# A nanobody interface on the flagellar protein FliT

A tryptophan on a helix near the N-terminus of FliT, a flagellar protein from Escherichia coli O9:H4, was the most distinctive residue of the site examined here. Aliphatic side chains surrounded it, with charged residues and the C-terminal tail farther out. Everything said here about binding, structures and outcomes alike, came from computational prediction rather than measurement.

Target sequence: MNNAPHLYFAWQQLVEKSQLMLRLATEEQWDELIASEMAYVNAVQEIAHLTEEVAPSTTMQEQLRPMLRLILDNESKVKQLLQIRMDELAKLVGQSSVQKSVLSAYGDQGGFVLAPQDNLF

Starting nanobody sequence: QVQLQESGGGLVQPGGSLRLSCAASGFDASTSSMSWVRQAPGEGREWVSSILLGSAIKYYADSVKGRFTIARDNVKNTLYLLMDSLKSDDTAVYYCAKGDLFQVGNLDFDYWGQGTQVTVSS

Backbone model:
């Protein structure tokens, strides 16, 4: 079964979701950004599922590379904006361990997906 | 300067396990495709496994599926290959390789490590 059209579409969905996350972070809509995390994780899982069978062709990889670059750029900006927000909250309310725990869940992983910790022994 | 250094090879019995490491420097491994490639004595190089998009997407050659696991520690900037159920056919020099953002399943990598020897013998 040729999954190339489905794989390309799944990557397009991930691009769109990364753009939404950047917009939400830029507009300081933090509750909406947090709420969008599940959809983003699901989009990555769809790509992982589609790729379990076969590595994409060289031509497909060339088509996907600009999408990956954009996703990584968007995630980097979202992480940067989250860090600025975390620093602002720390100054305003002192050491609120609850707020730091929430922001650390997003920040310490290097994003929602790109830095999951593997079990490394 | 991009540098890759493999370690963790050795002699192991059939059915055994081994963990290879690849210490990366000069780039952020989480934003690159990283691969393992092996070369058995007298053979050409064979792509083994690749990882990209942090640790979310992993590819394996058919010869190692279900036995080998590729992993990345983004804090240490280190790539791993966990090898289980080793066979004599897995005897090879194992190389860590770095491609551009999305380069898996082939051998056209920009940077290569020096390799680490894995020997599976009874």
């Amino acid at each position: 079964m040729n999954n190339a059209p489905h794989l390309y579409f799944a990557w397009q969905q991930l691009v769109e979701k990364s753009q939404l996350m950047l917009r939400l972070a830029t507009e300081e809509q933090w509750d909406e950004l947090i709420a969008s995390e599940m959809a983003y994780v699901n989009a990555v899982q769809e790509i992982a599922h589609l790729t379990e069978e076969v590595a994409p062709s060289t031509t497909m990889q060339e088509q996907l590379r600009p999408m990956l670059r954009l996703i990584l750029d968007n995630e980097s900006k979202v992480k940067q904006l989250l860090q600025i927000r975390m620093d602002e909250l720390a100054k305003l309310v002192g050491q609120s361990s609850v707020q730091k725990s929430v922001l650390s869940a997003y920040g310490d992983q290097g994003g929602f997906v790109l830095a999951p910790q593997d079990n490394l022994f | 300067q991009v540098q890759l250094q493999e370690s963790g090879g050795g002699l192991v019995q059939p059915g055994g396990s081994l963990r290879l490491s690849c210490a990366a420097s000069g780039f952020d491994a989480s934003t690159s495709s990283m691969s393992w490639v092996r070369q058995a004595p007298g053979e050409g190089r064979e792509w083994v496994s690749s990882i990209l998009l942090g640790s979310a997407i992993k590819y394996y050659a058919d010869s190692v599926k279900g036995r080998f696991t590729i992993a990345r520690d983004n804090v240490k900037n280190t790539l791993y290959l966990l090898m289980d159920s080793l066979k004599s056919d897995d005897t090879a020099v194992y190389y860590c390789a770095k491609g551009d953002l999305f380069q898996v399943g082939n051998l056209d990598f920009d940077y290569w490590g020096q390799g680490t020897q894995v020997t599976v013998s009874s």

Residues were numbered sequentially along each chain, not by an antibody convention. Each trial made one substitution in the template, meaning the best design up to that point, and was compared with it.

## CDR3 and CDR2 around the helical face

The first trial, Q103L, replaced a CDR3 glutamine that only grazed the target's Gln61. Predicted affinity decreased, and the variant could not be placed reliably on FliT. So marginal a contact did not readily explain the loss.

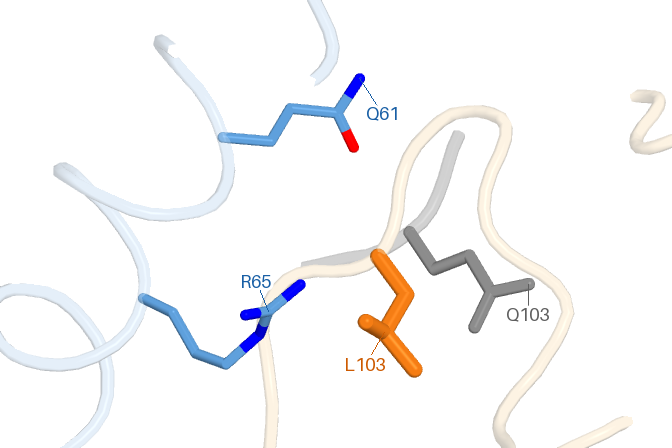
Q103L, with the old side chain in gray, the new one in orange and the target's Gln61 and Arg65 in blue. In every panel, a dashed line is a polar contact in that particular model; some don't hold up in repeat predictions, and the text doesn't count them.

In CDR2, I57L altered an isoleucine that rested against Trp11, Ile47 and Thr51 of FliT. The calculation favored this substitution, and it entered the template. Leu57 kept the contacts with Trp11 and Ile47 but exchanged Thr51 for Ala48. Nearby, the binder's Leu53 reached the target's Val44, while the binder's Tyr59 gained a hydrogen bond to Thr51 and lost contact with Val54. Moving the side-chain branch away from the backbone probably let the loop settle better against the helices.

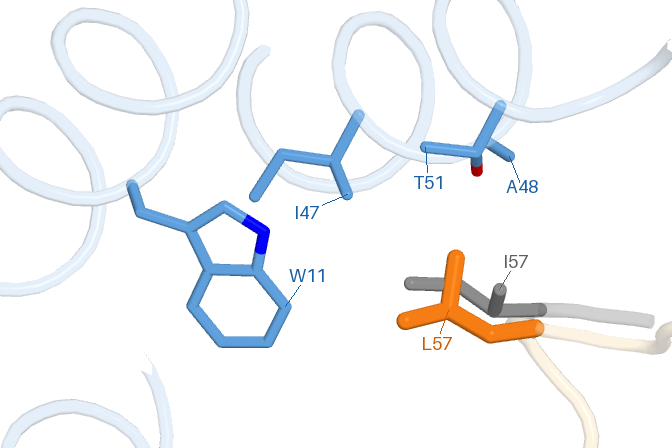
I57L among the target's Trp11, Ile47, Ala48 and Thr51.

L52I made the reverse exchange at a CDR2 leucine lying lightly against the target's Leu68. Computed binding went down sharply, and no dependable arrangement of the complex emerged. Isoleucine's branch next to the backbone may have distorted the loop, since there was little direct contact to lose.

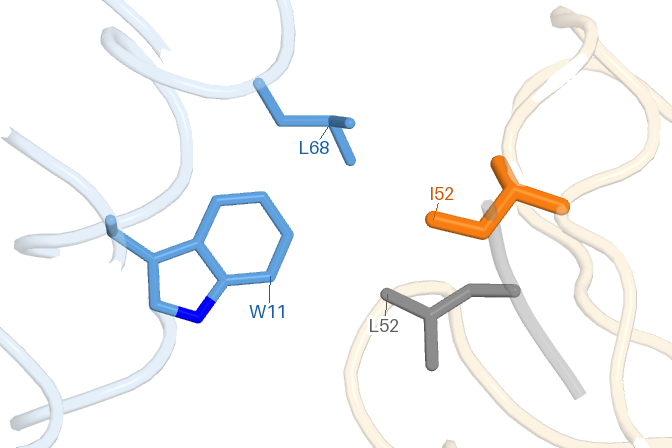
L52I beside Trp11 and Leu68 of FliT.

Next, S55E replaced a CDR2 serine that was hydrogen-bonded to Asp118 in the target's tail. The variant came out far behind in the prediction. The nanobody sat differently on FliT, and Glu55 found no lasting partner. Placing one carboxylate beside another had plausibly turned a hydrogen bond into a repulsion.

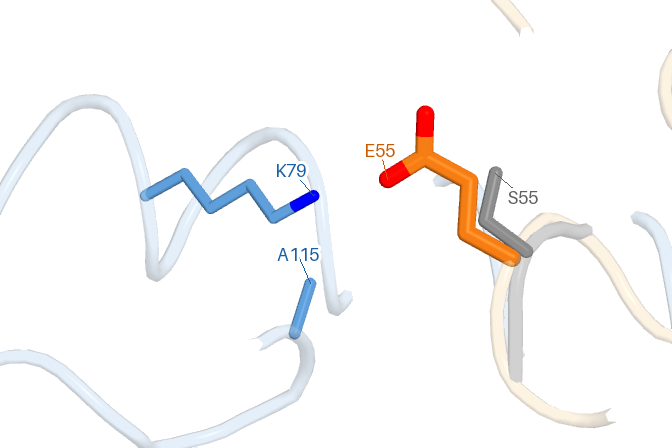
S55E with the target's Lys79 and Ala115, the previous binder superimposed on the new arrangement.

## CDR1 and the CDR3 aromatic residues

T31R changed a CDR1 threonine that just brushed the target's Leu72. The modelled interface improved, and the substitution was carried forward with I57L. Arg31 lay along Leu72, hydrogen-bonded to its backbone and formed a salt bridge with the target's Asp73, while the binder's Leu101 gained contact with Leu68 of FliT. The long cationic side chain apparently reached partners that threonine could not.

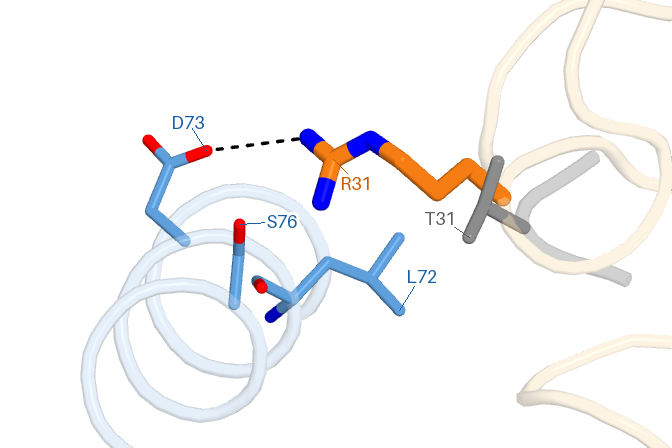
T31R near the target's Leu72, Asp73 and Ser76.

F102Q replaced a CDR3 phenylalanine nestled among the target's Trp11, Pro56, Gln61, Leu64, Arg65 and Leu68, with its backbone hydrogen-bonded to Arg65. This was strongly disfavored by the calculation, which gave no trustworthy placement of the binder. A flexible polar amide was presumably a poor replacement for a ring in this largely nonpolar pocket.

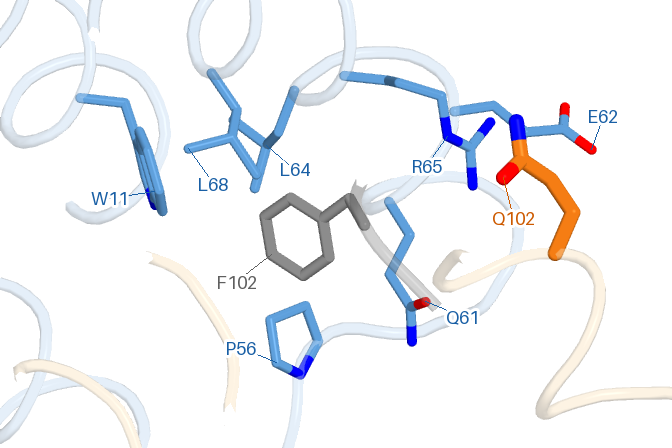
F102Q overlaid on the template complex, with FliT residues including Trp11, Pro56, Leu64, Arg65 and Leu68.

Farther along CDR3, F109Y added a hydroxyl to a ring that made no persistent contact with FliT. Predicted affinity was essentially unchanged, and the template kept Phe109. Tyr109 also stayed clear of the target, which probably explained the neutral result.

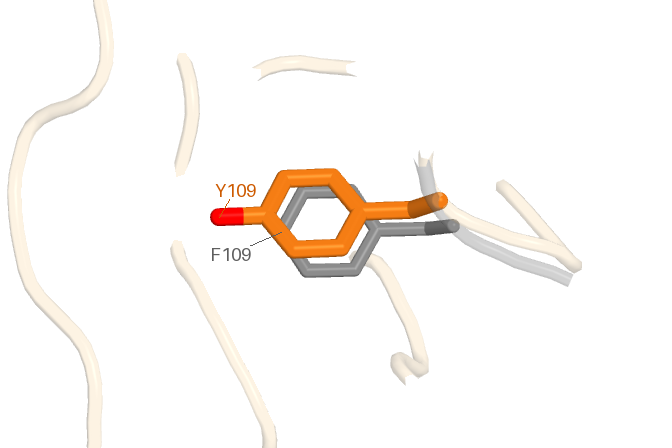
F109Y, with no target residue close enough to be drawn.

## CDR2 and CDR1 along the helices

L57H returned to the binder leucine that touched the target's Trp11, Ile47 and Ala48. Computed binding fell steeply, and the position of the nanobody became uncertain. With isoleucine workable and leucine preferred, this patch seemed to need an aliphatic side chain, which histidine's flat, polar ring could not imitate.

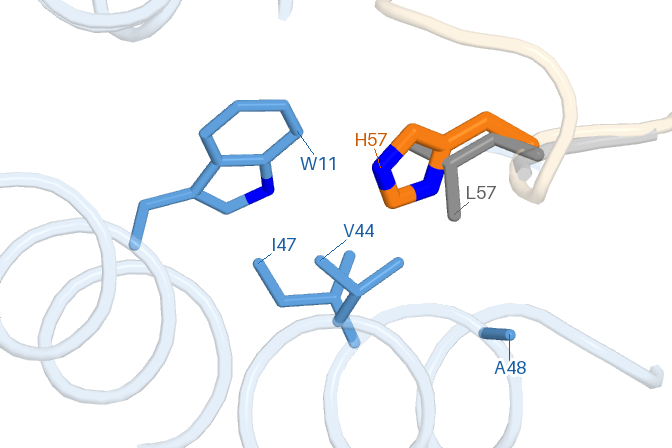
L57H overlaid on the template complex, with the target's Trp11, Val44, Ile47 and Ala48.

L53I altered the CDR2 leucine in contact with Val44 of FliT. The variant came out behind in the prediction. Ile53 met the target's Leu68, Leu72 and Leu114 instead, so the loss was not a simple absence of packing, and the contacts left it unexplained.

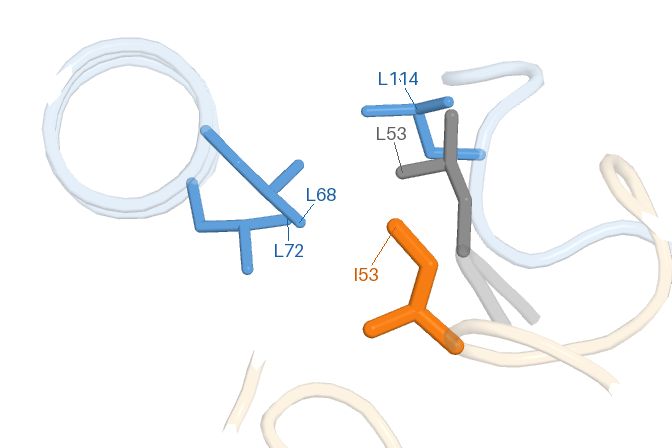
L53I with the target's Leu68, Leu72 and Leu114, the previous binder superimposed on the new arrangement.

In CDR1, R31N replaced the arginine that engaged the target's Leu72 and Asp73. The modelled interface deteriorated. Asn31 only skimmed Leu72, much as threonine had, suggesting that polarity was insufficient without arginine's reach or charge.

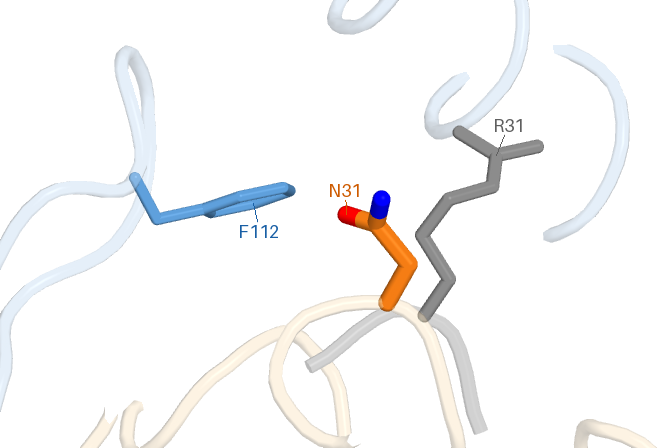
R31N with Phe112 of FliT, the previous binder superimposed on the new arrangement.

Y59R exchanged a CDR2 tyrosine that lay across the target's Thr51, Ala55 and Pro56 and hydrogen-bonded to Thr51. Predicted affinity decreased greatly, and no well-defined complex was obtained. Arginine could donate hydrogen bonds, but probably could not cover this uncharged surface as a rigid ring did.

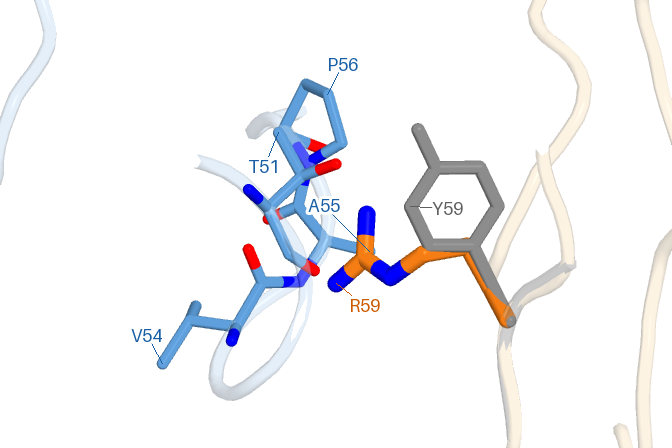
Y59R overlaid on the template complex, with the target's Thr51, Val54, Ala55 and Pro56.

## The surface around the target's Arg65 and Leu68

F102T revisited the binder phenylalanine enclosed by Trp11, Leu64, Arg65, Leu68 and their neighbours in FliT. The calculation disfavored it heavily and could not settle on a binding mode. Together with the glutamine variant, this suggested that the pocket required nonpolar bulk.

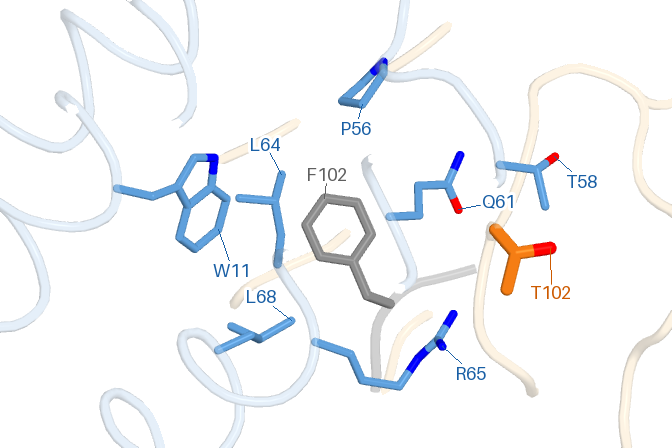
F102T overlaid on the template complex, with FliT residues including Trp11, Gln61, Leu64, Arg65 and Leu68.

D100T replaced a CDR3 aspartate that made only glancing contact with the target's Arg65. Computed binding went down by a wide margin, leaving the nanobody without a reliable position. The direct contact hardly accounted for this, although the negative charge may have complemented the nearby FliT arginines or helped to shape the loop.

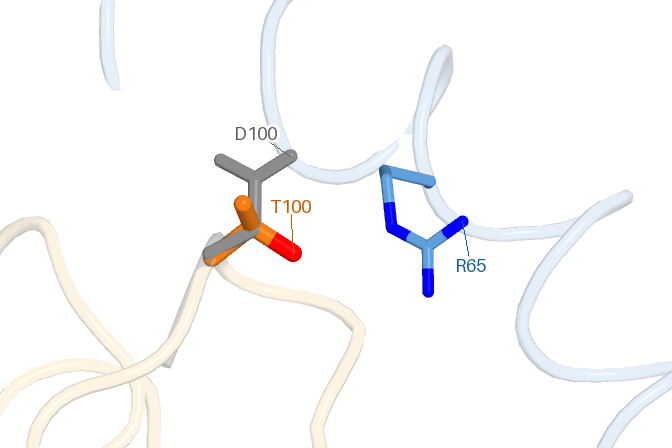
D100T overlaid on the template complex, beside the target's Arg65.

S33E changed a CDR1 serine that had no consistent contact with FliT. The variant came out ahead in the prediction and became the template. Glu33 itself scarcely reached the target's Leu68, but other contacts shifted. The binder's Arg31 left Leu72 and Asp73 for a salt bridge with the target's Glu75, which also brought it near the like charge of Lys79. The backbone of the binder's Leu101 gained a hydrogen bond to Arg65 of FliT. The benefit was therefore probably indirect, arising from how the loops were seated.

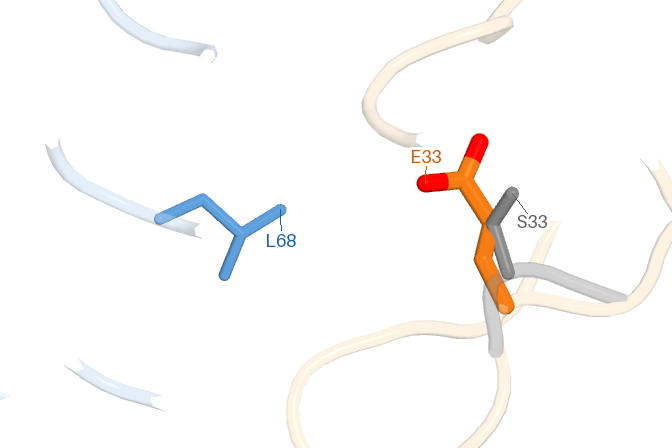
S33E with the target's Leu68, the previous binder superimposed on the new arrangement.

D100W replaced the CDR3 aspartate, which in this template formed a salt bridge with the target's Arg69. Predicted affinity decreased. Trp100 leaned against Arg65 of FliT, but the salt bridge was gone and the binder's Leu101 lost contact with the target's Leu72. Both a small and a large neutral replacement had thus fallen behind, pointing to the charge as the likely useful feature.

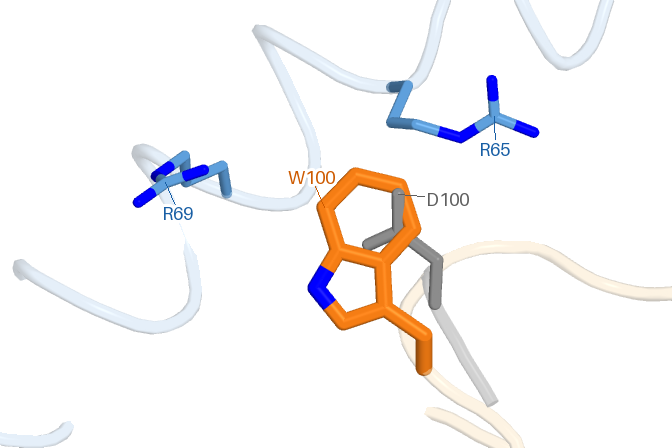
D100W beside Arg65 and Arg69 of FliT.

## The interface as a whole

The best design overall was T31R/S33E/I57L, which came out far ahead of the starting nanobody in the prediction and had a confidently modelled interface.

Its sequence was: QVQLQESGGGLVQPGGSLRLSCAASGFDASRSEMSWVRQAPGEGREWVSSILLGSALKYYADSVKGRFTIARDNVKNTLYLLMDSLKSDDTAVYYCAKGDLFQVGNLDFDYWGQGTQVTVSS

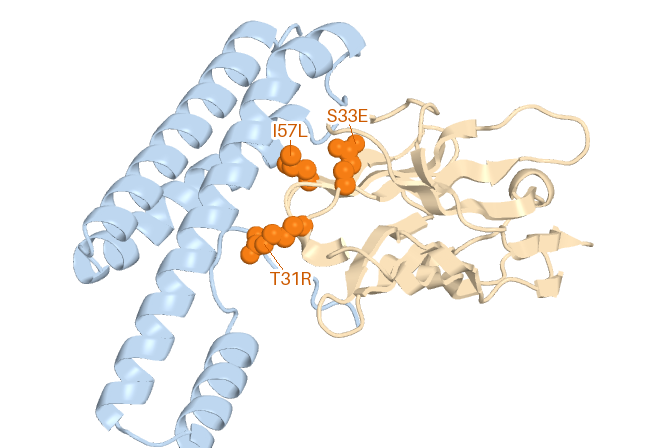
The whole complex, with FliT in pale blue, the nanobody in pale orange and the T31R/S33E/I57L side chains as orange spheres.

The predictions favored a hydrophobic centre built around the target's Trp11. On the binder, this meant an aromatic Phe102 in the pocket, an aliphatic Leu57 on the adjoining patch and Tyr59 across the target's Thr51 and Pro56. Around that centre they favored charged binder residues: a long, basic Arg31 reaching the target's acidic side chains, Asp100 facing its Arg69, and Glu33 in an apparently supporting role. The modelled binder also held the FliT tail, pairing Lys58 with the target's Asp118 and setting framework residues against its Phe121, although these binder positions were not varied.

The changes to avoid, by the same calculations, were polar or charged replacements at binder positions 57, 59 and 102, a short neutral residue at 31, loss of the acid at 100, and glutamate at 55 beside the target's Asp118. Isoleucine at 52 or 53 and leucine at 103 were also disfavored, so neither conservative chemistry nor sparse contact ensured that a substitution would be tolerated.